# Substitutions in a nanobody against an SCP-2 family protein

The target was an SCP-2 sterol transfer family protein from Actinomycetes, possibly a single domain of it. Its site was a largely hydrophobic helical surface beside a short strand. The binder was a 123-residue nanobody, numbered sequentially rather than by an antibody scheme. Every structure and binding outcome here was computed, not measured.

Target sequence: MTAIDDFFADLERRGHEPMLRRLSATVRWDILDGDRTEHRLVRIDHGDLRVAVSDEPADCVIIAERAVCDDVVSGRTSALAALLRGAAAIDGDFELMVLAQRLFPRTSGGSAGRAVAAAGGPPS

Starting nanobody: QVQLQESGGGLVQAGGSLRLSCTASGRTSGILATGWFRQAPGKDREFVAAIDHVGGITDNAGSVKGRFTISRDNAKNTVYLQMNSLKPEDTAVYYCAAVRFSSSRGGDQTNYWGQGTQVTVSS

Predicted structure:
């Protein structure tokens, strides 16, 4: 019911990310929410995106509190900032996080971010 | 372990410029990202800018976008923050931060902070 949930719903609706067409990997989000942890697995198969509720092993695991996840996907903070201050952690192949930034918030670098810039017009 | 050393702080008039440097020493291989945070008196530490280990991704806080530029010189293990059009509200202690992983395919994550450098912008 928060911004991170909308992010996963958007990935599922998108279904494909052309910039990742040469990538097959899994990225799991472990979202800490009080005394619970939610697990969202994003499977990338040659750019095709699927999201599942699953705690199966993944190539890259991103771990953060729900509030941090919401701030990142809403554009209130950057993913790099969260990592640098220790508010987010990565387990596994951290180079996948660099590549998978195309999955992260379209508002900050994806479709929503480009849409906001396009709505404001091209910089002259 | 990694040590981060900031330099380049000082007193500058509003509208002026400063360049901060952050030099990493020790086990610098495995640093994924380096960046800057700042803390003004009585305020929480806030993000300023970050750059990844290859310079491909940079990010800036909205309050400094267009005025501050982060860059890196990998040969010197140094990250720079060029601060232009400085305002009194930019007055703060600026901290360098880095995040390192013990291996290229994952491993233990460690976060490092510098000691901070004072930037004072007079009106």
């Amino acid at each position: 019911m928060t911004a991170i949930d909308d992010f996963f719903a958007d990935l599922e609706r998108r279904g494909h990310e052309p910039m990742l067409r040469r990538l097959s990997a899994t990225v799991r989000w472990d979202i800490l929410d009080g005394d619970r942890t939610e697990h969202r697995l994003v499977r990338i198969d040659h750019g095709d995106l699927r999201v599942a509720v699953s705690d199966e092993p993944a190539d890259c695991v991103i771990i953060a509190e729900r509030a941090v996840c919401d701030d990142v996907v809403s554009g209130r903070t950057s993913a790099l900032a969260a990592l640098l201050r220790g508010a987010a952690a990565i387990d596994g192949d951290f180079e996948l996080m660099v590549l998978a930034q195309r999955l992260f918030p379209r508002t900050s670098g994806g479709s929503a971010g480009r849409a906001v810039a396009a709505a404001g017009g091209p910089p002259s | 372990q990694v040590q981060l050393q900031e330099s380049g702080g000082g007193l500058v008039q509003a509208g002026g410029s400063l360049r901060l440097s952050c030099t990493a020493s020790g086990r610098t291989s495995g640093i994924l990202a380096t960046g800057w945070f700042r803390q003004a008196p009585g305020k929480d530490r806030e993000f300023v800018a970050a750059i990844d280990h290859v310079g491909g991704i940079t990010d800036n806080a909205g309050s400094v976008k267009g005025r501050f530029t982060i860059s890196r010189d990998n040969a010197k293990n140094t990250v720079y923050l060029q601060m232009n059009s400085l305002k009194p509200e930019d007055t703060a202690v600026y901290y360098c931060a880095a995040v390192r992983f013990s291996s290229s395919r994952g491993g233990d994550q460690t976060n490092y902070w510098g000691q901070g450098t004072q930037v004072t912008v007079s009106s």

In the starting model, the nanobody's CDR loops and framework covered the target's Leu80, Ala81, Leu83, Leu84, Phe94 and Val98, while CDR3 also hydrogen-bonded to the target's backbone. Each variant was made from, and compared with, the best design so far, the incumbent. Substitutions always refer to the binder.

## S103G

S103G left predicted binding about the same. Ser103 in CDR3 had only grazed the target's Phe94, and glycine made no lasting contact. The binder's Gly106 also lost its backbone hydrogen bond to the target's Gly92, at little apparent cost. The starting design stayed.

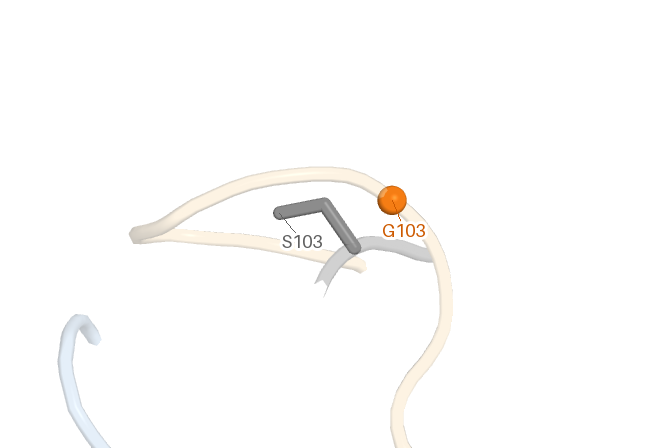
S103G, with no target residue near enough to draw; close-ups show old side chains in gray, new ones in orange and target residues in blue. These views use one predicted model apiece and draw its polar contacts as dashes; only those that persist from model to model count as bonds in the text.

## G35A, V99I and N111F

What G35A, V99I and N111F did to predicted binding was weaken it greatly. In CDR3, Val99 had rested against the target's Leu83 and Leu84, and Asn111 had hydrogen-bonded to their backbone, which a phenylalanine side chain cannot do. Gly35 in CDR1 had lain beside the same Leu84. The variant could not be placed reliably, so crowding or lost hydrogen bonds remained guesses.

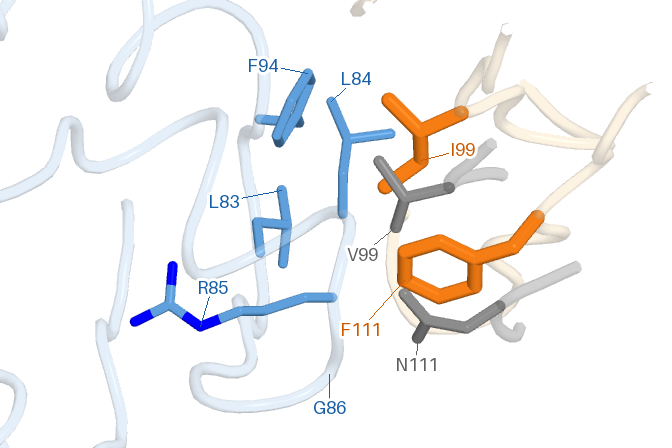
V99I and N111F near the target's Leu83, Leu84 and Phe94.

## L32D, A33G and I57V

When L32D, A33G and I57V went into the binder, predicted affinity fell. In a shifted pose, CDR1's Asp32 kept contact with the target's Phe94 but lost Val98, and Gly33 scarcely reached the Leu84 that alanine had touched. Val57 in CDR2 lost the target's Gln101. Stripping nonpolar surface from a hydrophobic interface probably hurt, though no substitution was isolated.

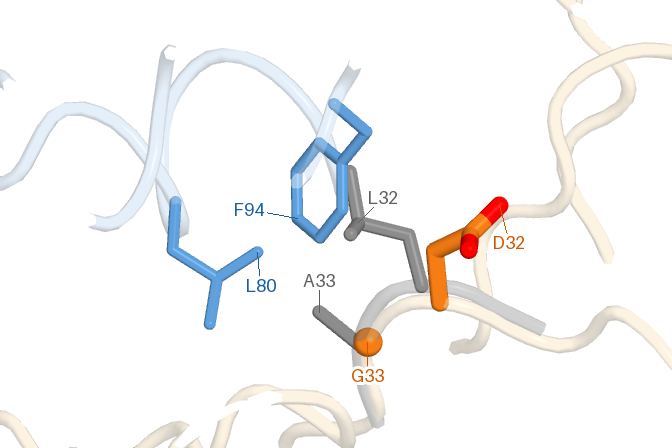
L32D and A33G near the target's Leu80 and Phe94, with the old binder laid onto the new pose.

## L32P, F101G and G106A

On this prediction, L32P, F101G and G106A made binding weaker. Phe101 in CDR3 had covered the target's Ile90 and Phe94, which glycine could not do. Pro32 retained only the target's Phe94, and Ala106 exchanged the bond to Gly92 for contact with the target's Ile63. The pose moved, and the binder's Arg105 lost its salt bridge to the target's Asp93. The missing aromatic ring was one plausible cause.

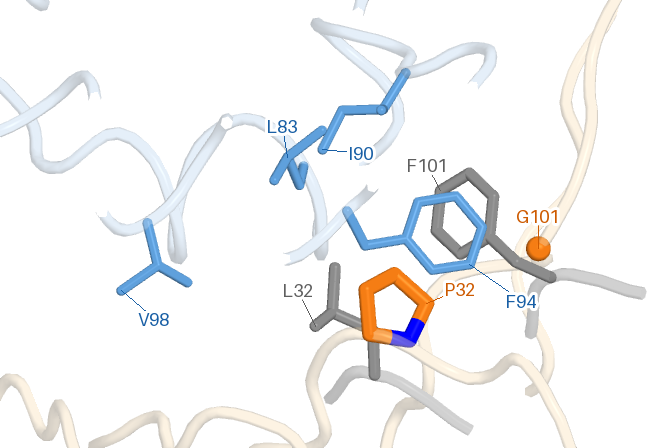
L32P and F101G near the target's Ile90, Phe94 and Val98.

## A33I, D52E and T110Q

Following A33I, D52E and T110Q, the binder was predicted to bind more tightly. Where Ala33 had contacted only the target's Leu84, isoleucine also reached Leu80, Leu83 and Phe94, apparently filling a hydrophobic hollow. In CDR2, the longer Glu52 settled against the target's Leu80 and Val98, which aspartate had only brushed. Position 110 in CDR3 made no stable contact either way. Despite losing the hydrogen bond from its His53 to the target's Glu95, this variant became the incumbent.

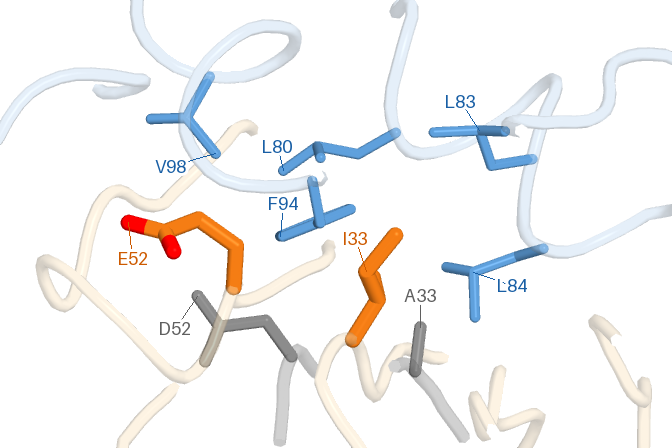
A33I and D52E among the target's Leu80, Leu83, Leu84, Phe94 and Val98.

## T34P, G35R and G107K

The predicted affinity of the T34P, G35R and G107K variant came out far behind. Thr34 and Gly35 had lightly touched the target's Leu84, and CDR3's Gly107 had skirted its strand around Asp91. No trustworthy pose emerged. Proline may have distorted the binder's backbone, or the long, charged side chains may have lacked room.

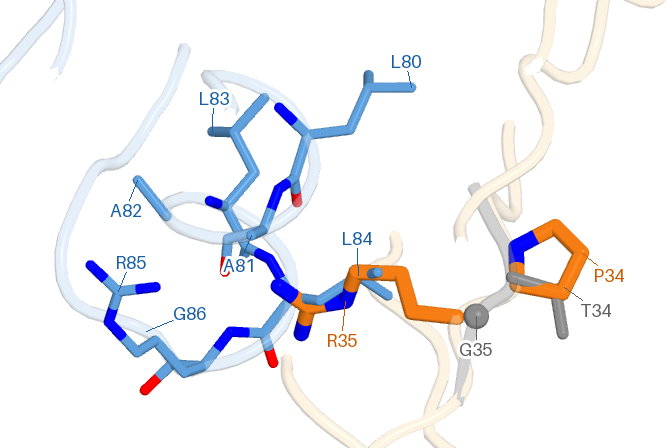
G35R and T34P near the target's Leu80 to Gly86, with the variant laid onto the earlier pose.

## I33A

I33A alone worsened predicted binding. Alanine gave up isoleucine's contacts with the target's Leu83 and Phe94, barely reached Leu80 and Leu84, and the pose shifted. This reversion showed that Ile33 mattered in the incumbent, most likely through its hydrophobic bulk, without showing whether Glu52 or Gln110 also helped. Isoleucine stayed.

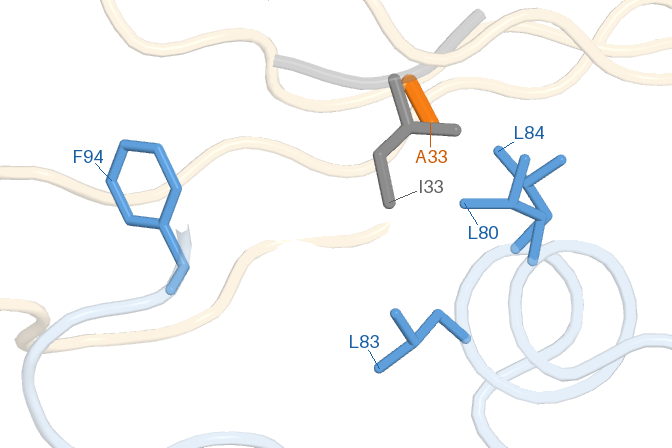
I33A facing the target's Leu80, Leu83, Leu84 and Phe94.

## I57R, D59A and F101G

The effect of I57R, D59A and F101G was to weaken predicted binding. Arg57 replaced a marginal nonpolar contact with a positive charge near the target's Arg102. Ala59 in CDR2 lost aspartate's hydrogen bond to the target's Ser78, and Gly101 abandoned the target's Ile90 and Phe94. The pose shifted, and any of these changes could have contributed.

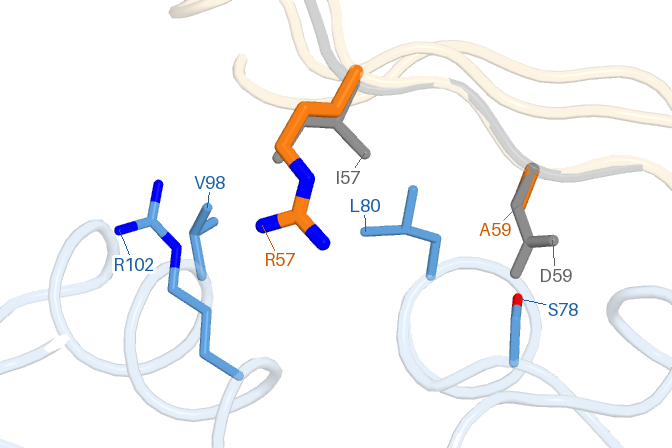
I57R and D59A near the target's Ser78 and Arg102, with the old binder laid onto the new pose.

## L32F, G55R and R105N

With L32F, G55R and R105N in the binder, predicted affinity held. Phe32 met the target's Phe94 as leucine had. Arg55 in CDR2 approached the target's Arg102, where glycine had made no lasting contact, and Asn105 lost a backbone hydrogen bond to the target's Asp93. Either these changes were mild or they offset each other. The incumbent stayed.

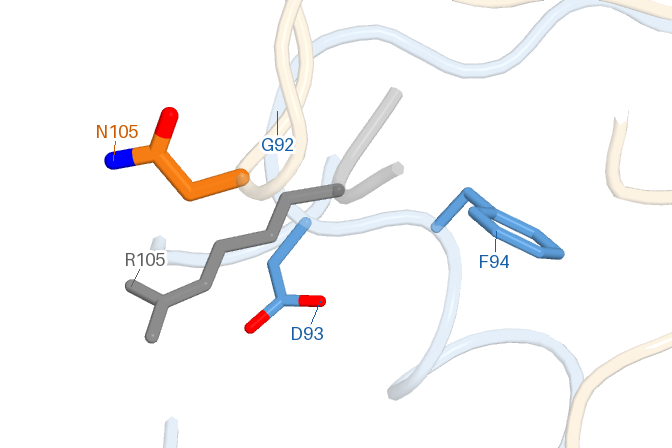
R105N beside the target's Gly92, Asp93 and Phe94.

## G106Y

On this prediction, G106Y made binding little different. Tyrosine traded glycine's backbone hydrogen bond with the target's Gly92 for a bond to, and packing against, the neighboring Asp91. This edge of the site evidently had room for a ring but offered no clear reward, and glycine was retained.

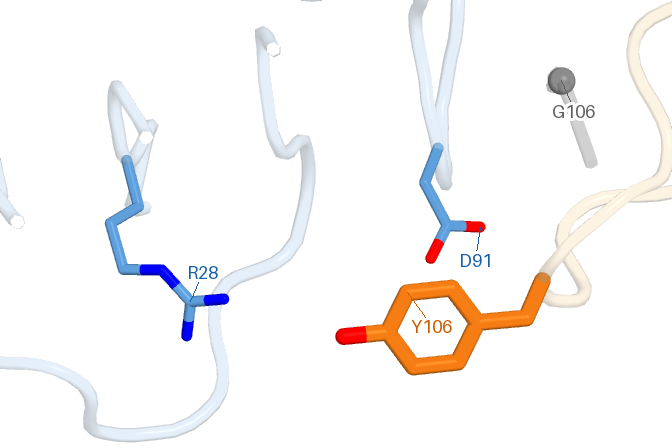
G106Y near the target's Arg28 and Asp91, with the old binder laid onto the new pose.

## G55F

Following G55F, the binder was expected to bind more tightly. Glycine had offered no stable contact, whereas phenylalanine, in an adjusted pose, lay against the target's Glu95, Val98 and Leu99. The ring probably buried additional nonpolar helix surface, a job for which the earlier arginine was poorly suited. This variant became the incumbent.

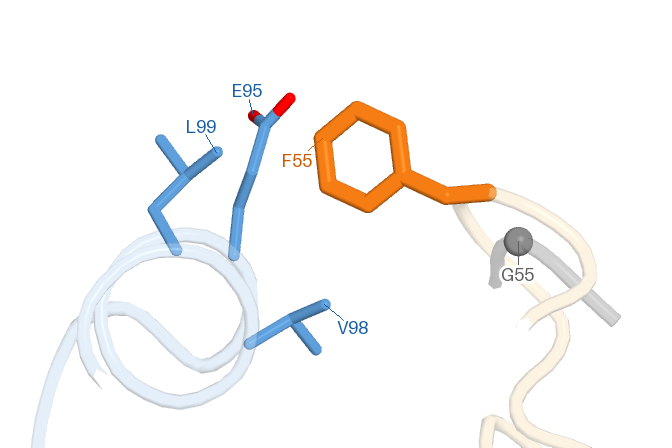
G55F against the target's Glu95, Val98 and Leu99.

## G35A, R105K and N111M

Set against the incumbent, G35A, R105K and N111M came out far behind in predicted affinity. Ala35 gained packing on the target's Leu84, but Met111 lost asparagine's hydrogen bonds to the Leu83 and Leu84 backbone. Lys105 lost only faint contacts. The pose shifted, and the binder's Phe37 and Phe47 parted from the target's Arg85 and Ser78, respectively. As before, positions 35 and 111 changed together, so their effects could not be separated.

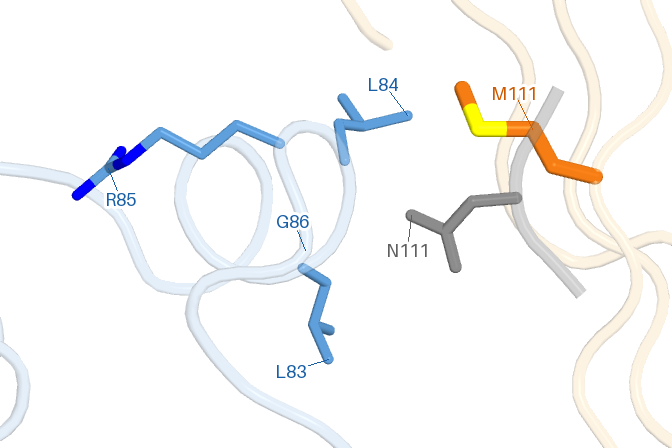
N111M beside the target's Leu83, Leu84, Arg85 and Gly86.

## I51E

I51E left predicted binding roughly unchanged. Ile51 in CDR2 had leaned on Ala117 in the target's C-terminal tail, while glutamate only brushed the target's Leu80 in a shifted pose. The tail contact therefore seemed dispensable, though the incumbent kept isoleucine.

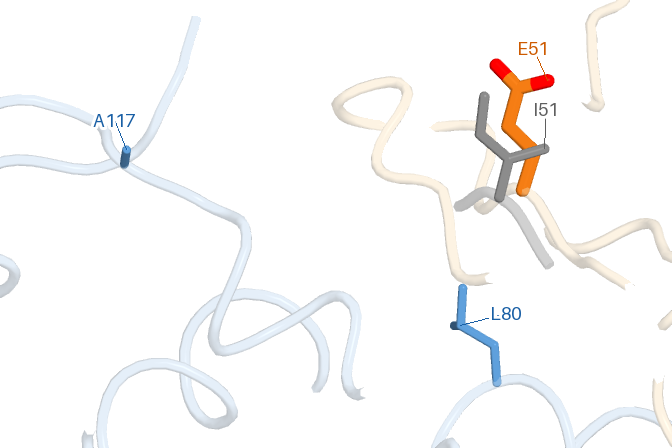
I51E near the target's Leu80 and Ala117.

## E52W, F55H and Q109W

What E52W, F55H and Q109W did to predicted binding was weaken it sharply. Trp52 added contact with the target's Phe94, but the pose moved and the binder's Ile33 lost that same residue. His55 retained only the target's Val98. Trp109 in CDR3 replaced glutamine's hydrogen bonds to the backbone of the target's Ala88 and Ile90 with nonpolar packing. The added bulk may have displaced better-fitting contacts.

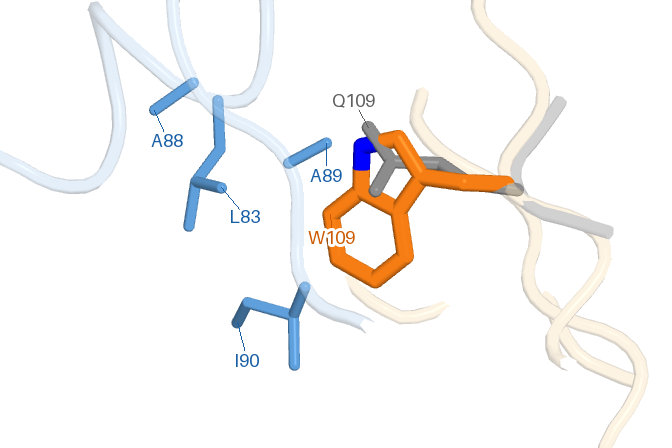
Q109W against the target's Leu83, Ala88, Ala89 and Ile90.

## D59S, R105N and G107S

When D59S, R105N and G107S were introduced, predicted affinity held. Although the pose shifted, Ser59 preserved the hydrogen bond to the target's Ser78, suggesting that a negative charge was unnecessary there. Asn105 shed arginine's faint contacts, and Ser107 sat more closely against the target's Asp91 than glycine had. The incumbent stayed.

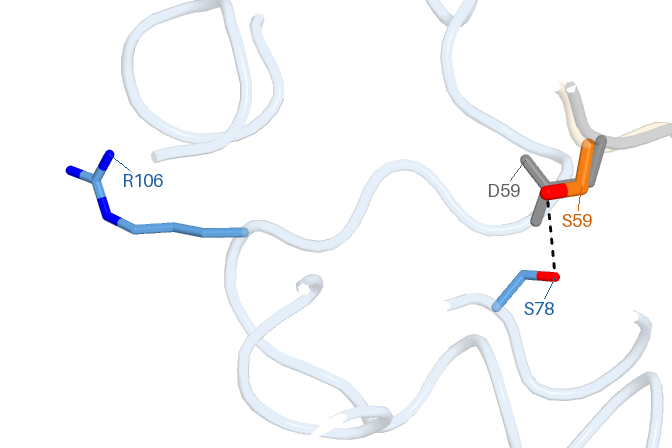
D59S near the target's Ser78 and Arg106.

## The resulting design

The best design carried A33I, D52E, G55F and T110Q. It was predicted to bind far better than the start, with a confidently modelled interface.

Final nanobody: QVQLQESGGGLVQAGGSLRLSCTASGRTSGILITGWFRQAPGKDREFVAAIEHVFGITDNAGSVKGRFTISRDNAKNTVYLQMNSLKPEDTAVYYCAAVRFSSSRGGDQQNYWGQGTQVTVSS

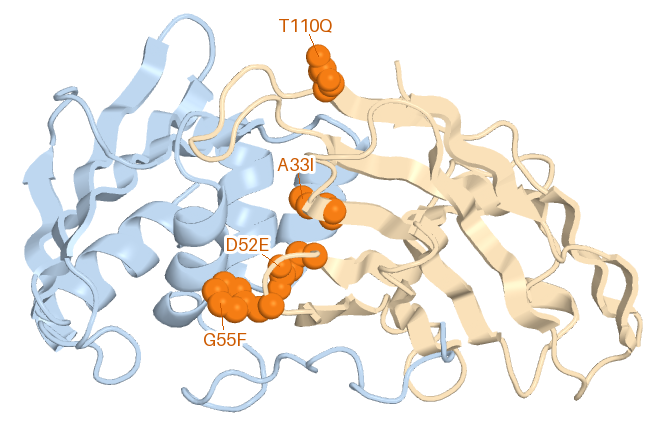
The final complex, with the target in pale blue, the binder in pale orange and side chains differing from the start as orange spheres.

## What the target wants from a binder

The predictions favored well-fitted hydrophobic side chains on the target's helices. The clearest evidence supported the binder's Ile33, against the target's Leu80, Leu83, Leu84 and Phe94, and its Phe55, against Glu95, Val98 and Leu99. The binder's Phe37, Phe47, Glu52, Val99 and Phe101 extended that coverage, with leucine or phenylalanine serving at position 32.

Around this core, the models favored keeping the binder's Gln109 and Asn111 to bond with the target's backbone, and a hydrogen-bonding residue at 59 for the target's Ser78, though these were only tested in combinations. Binder positions 51, 103, 105 and 106 tolerated some change.

The predictions argued against shrinking Ile33 and, less directly, against removing the Phe101 ring, enlarging Gly35 or replacing the polar side chains at 109 and 111 with hydrophobic ones.